Reading a nanobody interface on dUTP diphosphatase

A tyrosine sits on a loop of dUTP diphosphatase, offering a binder both an aromatic ring to lean on and a backbone to hydrogen-bond with. Around it lie largely hydrophobic strands and a few glutamates, and together they form the site for the nanobody followed here. All the structures and outcomes below are computed, by predicting each complex and assessing its interface, and none is measured.

The target sequence: MRPQRQYHNDAGFDLSTKMPVLIYPGEVIYVATGYYPDKHDIPDGSVGLVFARSSLSKKGLLLANSVGVIDAGYEGEVLVPLWNMSKDTPVVLEEHERIAQIVIVKLEGTSALYAQPPVQAGERGKGGFGSTGKVN

The starting nanobody: EVQLVESGGGLVQPGRSLTLSCAASGFISDSDLVGWYRQAPGKQRELVAAIRRGRIYYADSVKGRFTISRDNAKNSIYLQMNSLRPEDTALYYCARSRYLPSSPELVWGQGTQVTVSS

Backbone model:
């Protein structure tokens, strides 16, 4: 599913559930959005940042990773890890419910950090959520 | 890959009962969510009932009337629907969901029609 904006000047593009999702109290569920970025969605030198929509807090849900970082070249499905903070109340998300938004941001390409060679050669592909291990 | 096949749908009068069955072609882990979903004409699919690790969920619209159960020996999931109402008319799907990031996977059955009318 391609993300859409509600209004022309909005910075964020909506990410929605692919199906109804049940999140039991205290669980973290990686919610599939059906969005697979193409290489033009997040150009080289940019990053996709995934933020919660305000509606999540009304349901007692938080992003478990705080903000999703989607690197240029990521080809996998964008997953939204949602944590149900409640002690006793399950949360059901409807099919096609808007849960998060992605914002495309330019990187500061002049930072000296980007002069360092990366640990791995090539592109990330479909790897995500710790796919490169915990240490070098 | 696990396949899911629903059966037991049909035309019934209001107030009557029906049992839906969902046969899985292979093992379904207790850590997976298995459940029943329904889609009425012109509406989105909604979760009706689900089981994961022995925890059971029912939508408010069916609480007290529907009962989900699981028979691991038969790789089957059931939905007992009592006191059926016309608003229960829908295509009913069985599904297995894995929410883990290493293999987030959804498997649907083809659906079985339930029609409640005079």
């Amino acid at each position: 599913m391609r993300p859409q904006r509600q209004y022309h000047n909005d910075a964020g593009f909506d990410l929605s559930t692919k199906m109804p999702v049940l999140i039991y109290p205290g669980e973290v569920i990686y919610v599939a959005t059906g969005y697979y970025p193409d290489k033009h969605d997040i150009p080289d030198g940019s990053v996709g940042l995934v933020f919660a929509r305000s509606s999540l807090s009304k349901k007692g849900l938080l992003l478990a990773n705080s903000v999703g970082v989607i690197d240029a070249g990521y080809e996998g499905e964008v997953l939204v890890p949602l944590w149900n903070m409640s002690k006793d109340t399950p949360v059901v998300l409807e099919e096609h419910e808007r849960i998060a938004q992605i914002v495309i941001v330019k990187l500061e390409g002049t930072s000296a950090l980007y002069a360092q060679p990366p640990v791995q050669a090539g592109e990330r592909g479909k790897g995500g959520f710790g796919s490169t291990g915990k240490v070098n | 890959e696990v396949q899911l096949v629903e059966s037991g749908g049909g035309l019934v009068q209001p107030g009557r009962s029906l049992t839906l069955s969902c046969a899985a072609s292979g093992f379904i882990s207790d850590s997976d969510l298995v459940g029943w979903y329904r889609q009425a004409p012109g509406k989105q699919r909604e979760l009706v009932a689900a089981i994961r690790r022995g925890r059971i969920y029912y939508a408010d619209s069916v609480k007290g009337r529907f009962t989900i159960s699981r028979d691991n020996a038969k790789n089957s999931i059931y939905l007992q629907m009592n006191s059926l109402r016309p608003e229960d008319t829908a295509l009913y799907y069985c599904a297995r969901s894995r929410y883990l990031p290493s293999s987030p996977e959804l498997v649907w059955g083809q659906g079985t029609q339930v029609t409640v009318s005079s």

Residues are numbered sequentially along each chain, without an antibody numbering scheme. The binder's CDR2 loop meets that tyrosine, Y24, along with target L22 and E27. CDR3 lies across the target's strands, while the framework reaches target P20 and E95. Each variant is made from the best design so far and compared with it.

The first variant is R52→N, in CDR2, where the arginine forms a salt bridge with target E27. The modelled interface deteriorates sharply. No reliable pose emerges, but a short, neutral asparagine would be expected to lose both the reach and the charge needed to pair with the glutamate.

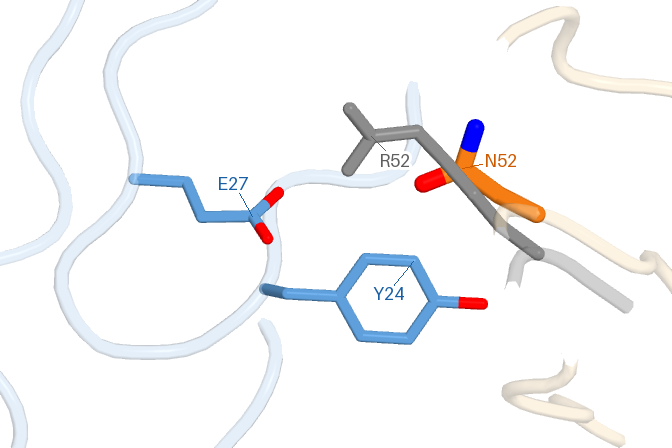
R52→N beside target Y24 and E27, with the old side chain in gray, the new one in orange and target residues in blue. Throughout, dashed lines are the polar contacts of just the one model drawn; a bond that most other predictions lack is treated as absent in the text.

Next, R52→K changes the same salt-bridging residue, together with Y57→F in CDR2, whose ring rests on target L22, Y24, P90 and V92. The pair is predicted to strengthen binding, and both substitutions are carried forward. Lysine keeps the salt bridge and phenylalanine keeps the ring's partners. Elsewhere, binder R45, Y99 and P101 gain contacts with target P20, Y30 and F129, respectively. Dropping a hydroxyl may suit the mostly nonpolar patch, but neither substitution can be credited alone.

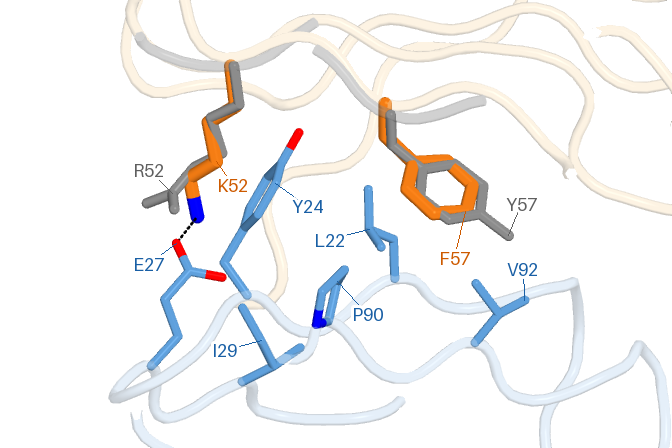
R52→K and Y57→F among target L22, Y24, E27, I29, P90 and V92.

F57→P replaces that ring, while L106→F changes a CDR3 leucine lying against target M19. This variant is predicted to bind far more weakly, and its position on the target is uncertain. Losing the aromatic packing is a plausible cause, though this pair cannot separate the two effects.

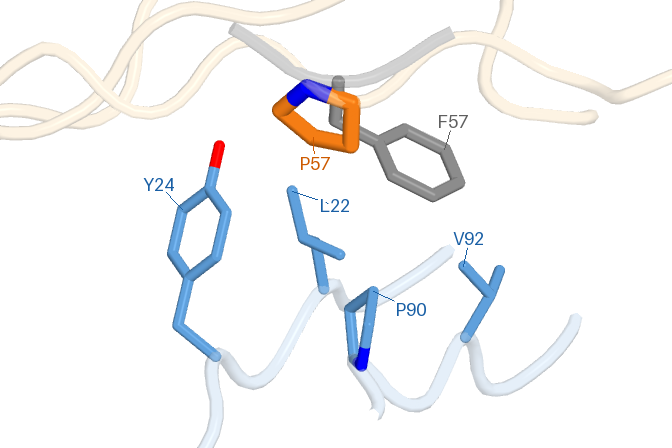
F57→P laid onto the earlier design's pose, with target L22, Y24, P90 and V92.

In CDR2, I56→L rearranges a side chain that only grazes target Y24. The result is a much poorer modelled interface, with no dependable pose. So faint a contact does not explain this; perhaps isoleucine's branching near the backbone helps shape the loop.

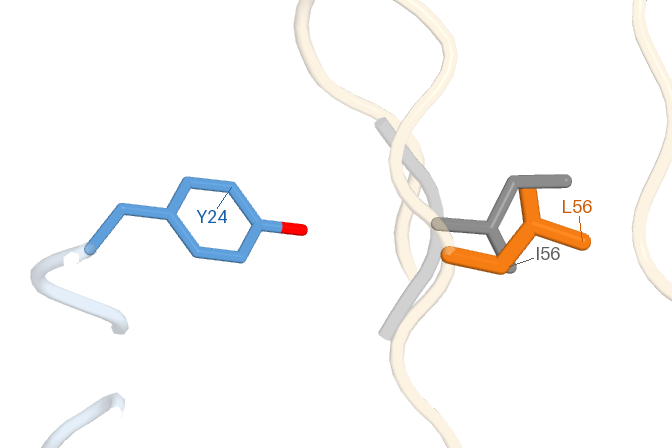
I56→L next to target Y24.

P101→Y alters a CDR3 proline that sits against target Y30 and F129. It is predicted to weaken binding greatly. The complex cannot be placed with confidence, but tyrosine may be too bulky here, or the loop may depend on proline's rigidity.

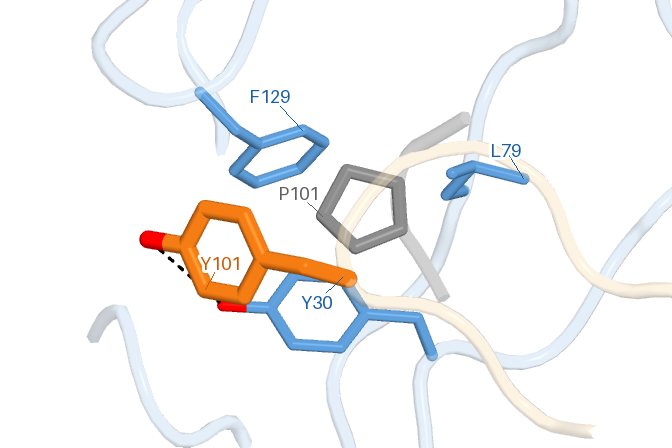
P101→Y with target Y30, L79 and F129.

F57→P now comes alone, removing the binder's ring from target L22, Y24, P90 and V92. The modelled interface deteriorates severely and no convincing pose remains, so this substitution is enough to account for the earlier pair's result. Proline probably cannot cover the same surface, and it may also distort the backbone.

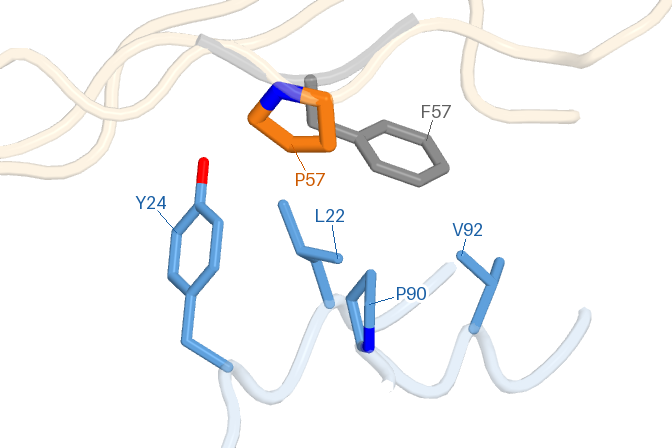
F57→P alone, overlaid on the earlier design's pose near target L22, Y24, P90 and V92.

A50→F enlarges a CDR2 alanine that lightly brushes target L22 and Y24. Predicted binding is far weaker, and the binder finds no settled position. The likely reason is crowding, since a space that accepts a methyl group need not accept a ring.

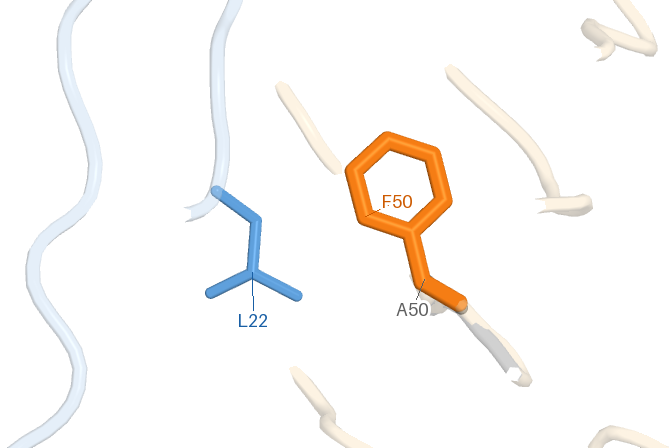
A50→F laid onto the earlier design's pose, beside target L22.

R55→L changes a CDR2 arginine that leans on target Y24 and hydrogen-bonds to it through the binder's backbone. Here the modelled interface worsens greatly, leaving no trustworthy pose. Leucine still has the backbone groups for that bond, which suggests that arginine's long, flat-tipped side chain or its charge matters.

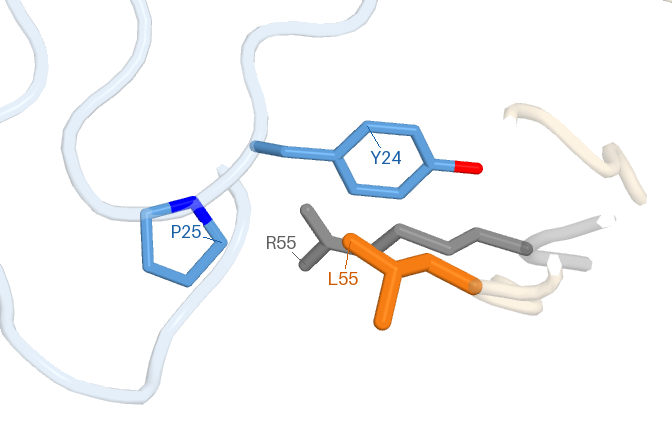
R55→L with target Y24 and P25.

At the same position, R55→G removes the side chain from target Y24 altogether. This too is predicted to bind much more weakly, with its placement unresolved. Neither a hydrophobic replacement nor a flexible one stands in for arginine, perhaps because its packing helps hold the backbone bond in place.

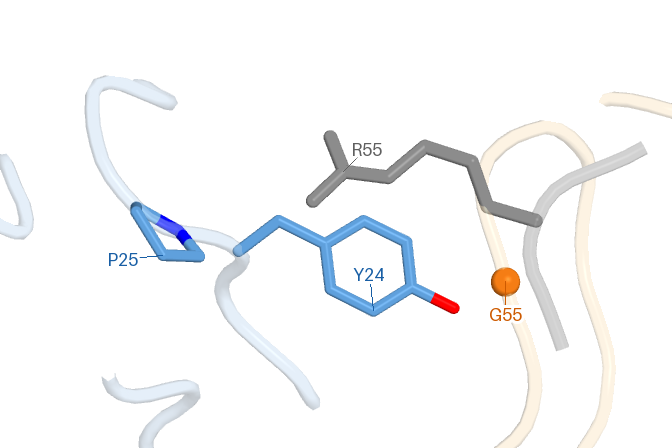
R55→G with target Y24 and P25.

In CDR3, Y99→V shrinks a residue lying on target I29 and Y30, and E105→H changes one with no steady target contact. Together they are predicted to weaken binding. Valine only just reaches I29 and histidine finds no lasting partner, while binder Y37 loses its contact with target M19 and binder P101 loses target F129. The missing ring seems the likelier cause, though the change in charge could contribute.

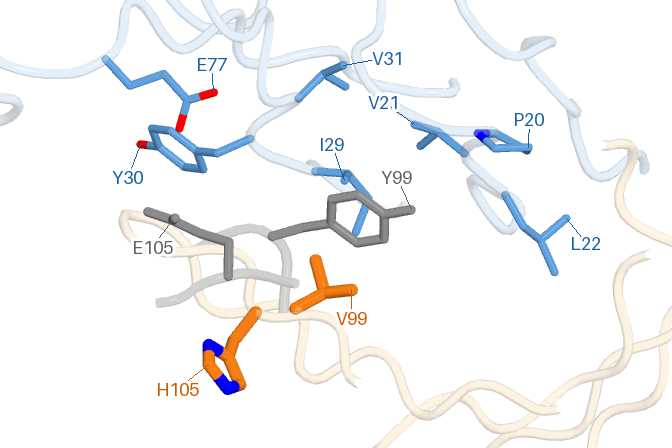
Y99→V and E105→H with target P20, V21, L22, I29, Y30, V31 and E77.

L106→F on its own swaps the binder's leucine against target M19 for a ring. Predicted binding is about the same, and the substitution is not kept. Phenylalanine still meets M19, but binder Y37, Y99 and P101 lose their respective contacts with target M19, Y30 and F129. Extra bulk appears to bring no net benefit.

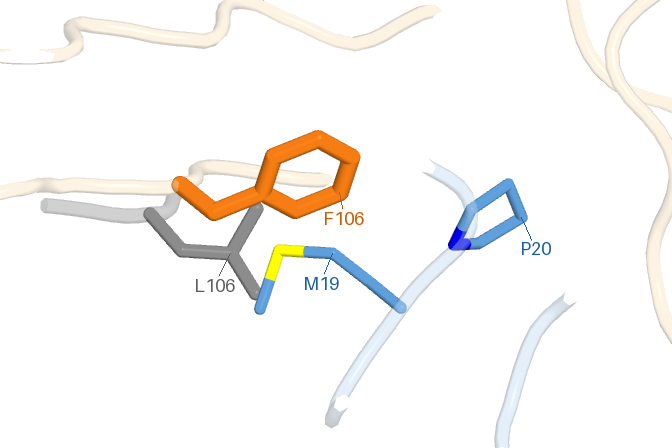
L106→F beside target M19 and P20.

I56→W in CDR2 and L100→M in CDR3 change residues that skim target Y24 and Y30, respectively. The modelled interface deteriorates steeply, with no credible pose to inspect. The earlier leucine result hints that position 56 is sensitive to shape, but a role for the methionine cannot be excluded.

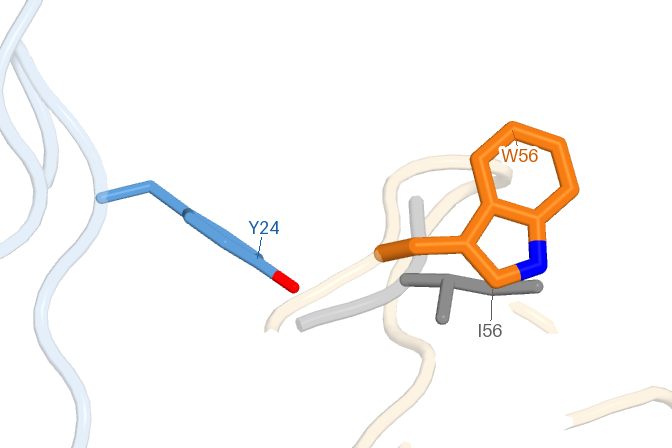
I56→W next to target Y24.

P104→T replaces a CDR3 proline that touches target L79 in the starting design but has no steady contact in the best design so far. The modelled interface improves, and threonine is carried forward. It hydrogen-bonds to the backbone of target Y30 and rests against A32, although binder Y99 loses its packing with Y30 and binder P101 loses target F129. A small polar side chain may suit the exposed strand backbone, and removing proline may let the loop adjust.

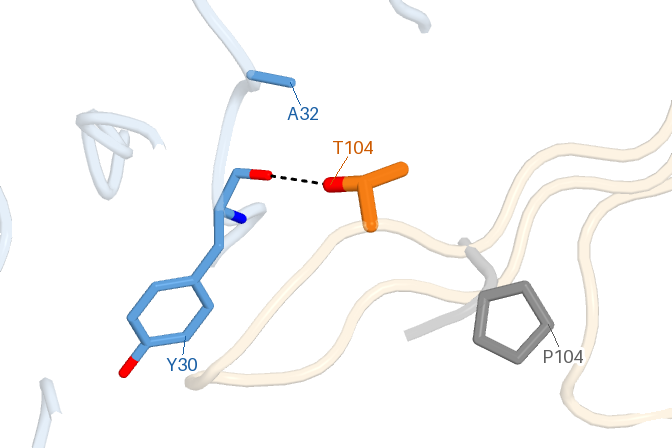
P104→T near target Y30 and A32, with the old binder laid onto the new pose.

L106→S puts a small polar residue in place of the binder's leucine against target M19. The variant is predicted to bind more tightly and becomes the best design so far. Serine hardly reaches M19, but binder R45 gains a hydrogen bond to the backbone of target K18, and binder Y99 pairs backbone to backbone with target Y30. Binder T104 trades its hydrogen bond to Y30 for packing. Since phenylalanine offers no gain over leucine, a smaller residue may be what lets the neighbouring segments settle.

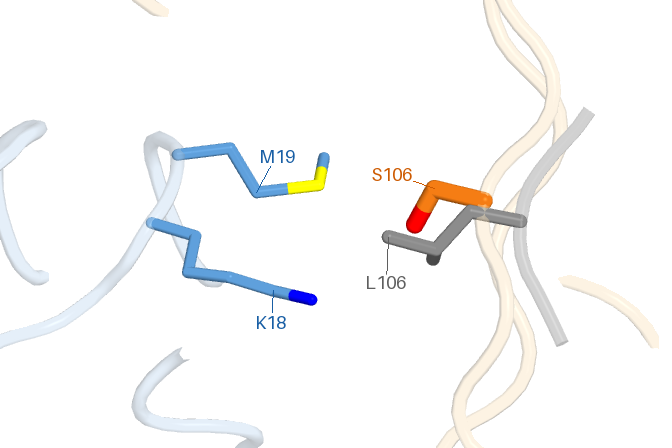
L106→S beside target K18 and M19.

F57→Y restores the hydroxyl to the ring on target L22, Y24, P90 and V92, while T104→A trims the threonine now touching target Y30 and L79. The modelled interface is essentially unchanged in quality, and neither substitution is kept. Tyrosine retains the ring's partners, and alanine retains only L79. Unless the effects cancel, neither position's hydroxyl seems decisive.

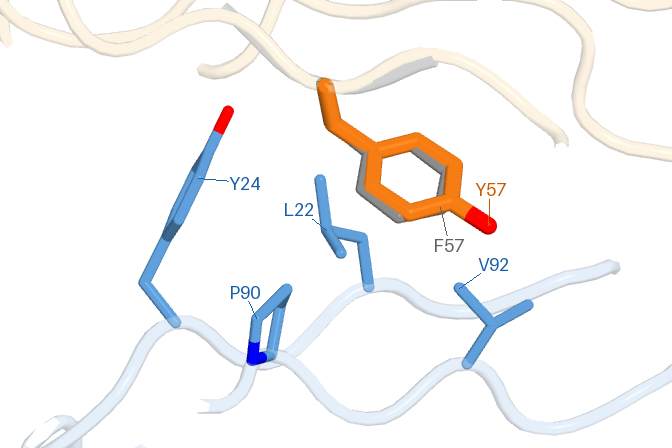
F57→Y among target L22, Y24, P90 and V92.

L100→G removes a CDR3 side chain in glancing contact with target Y30. Predicted binding holds roughly level, so leucine stays. Glycine makes only faint contact with target Y30 and L79, suggesting that this position contributes little through its side chain.

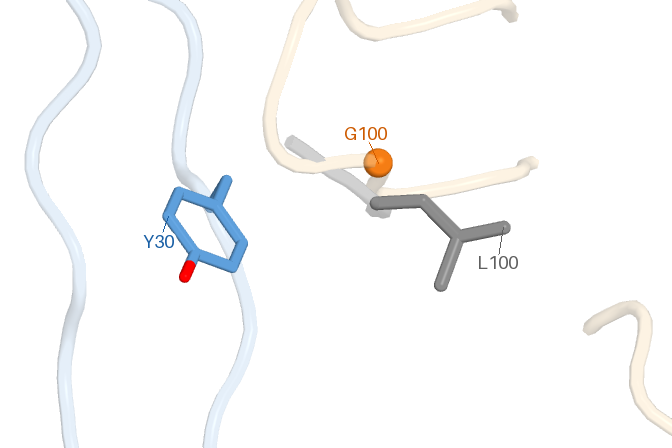
L100→G next to target Y30.

The best design overall carries R52→K, Y57→F, P104→T and L106→S. Its interface is confidently modelled, and it is predicted to bind far more tightly than the start.

Its sequence: EVQLVESGGGLVQPGRSLTLSCAASGFISDSDLVGWYRQAPGKQRELVAAIKRGRIFYADSVKGRFTISRDNAKNSIYLQMNSLRPEDTALYYCARSRYLPSSTESVWGQGTQVTVSS

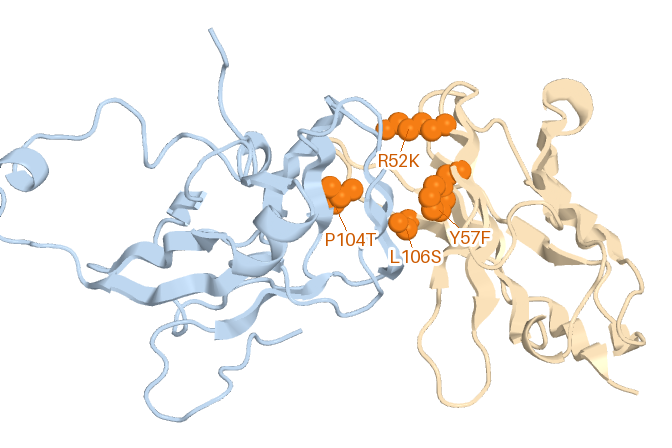
The whole final complex, with the target in pale blue, the binder in pale orange and side chains that differ from the start as orange spheres.

Against this target, the predictions favor a closely fitted CDR2: a positive charge at binder position 52 for target E27, arginine at 55 against target Y24, and an aromatic ring at 57 over target L22, Y24, P90 and V92. In CDR3, they favor keeping Y99 and P101 along the target strand bearing I29 and Y30, with small residues at 104 and 106, while position 100 tolerates losing its side chain. The binder's framework adds polar contacts from Q44 and R45 to target E95, and packing from Y37, L47 and W108 around target M19, P20 and L22, though no variant tests these positions.

The changes to avoid, by the same predictions, are a short neutral residue at binder position 52, leucine or glycine at 55, proline at 57, and bulky rings at 50 or 101. Isoleucine is best left at 56, where even a residue that scarcely meets the target appears to matter to the modelled interface.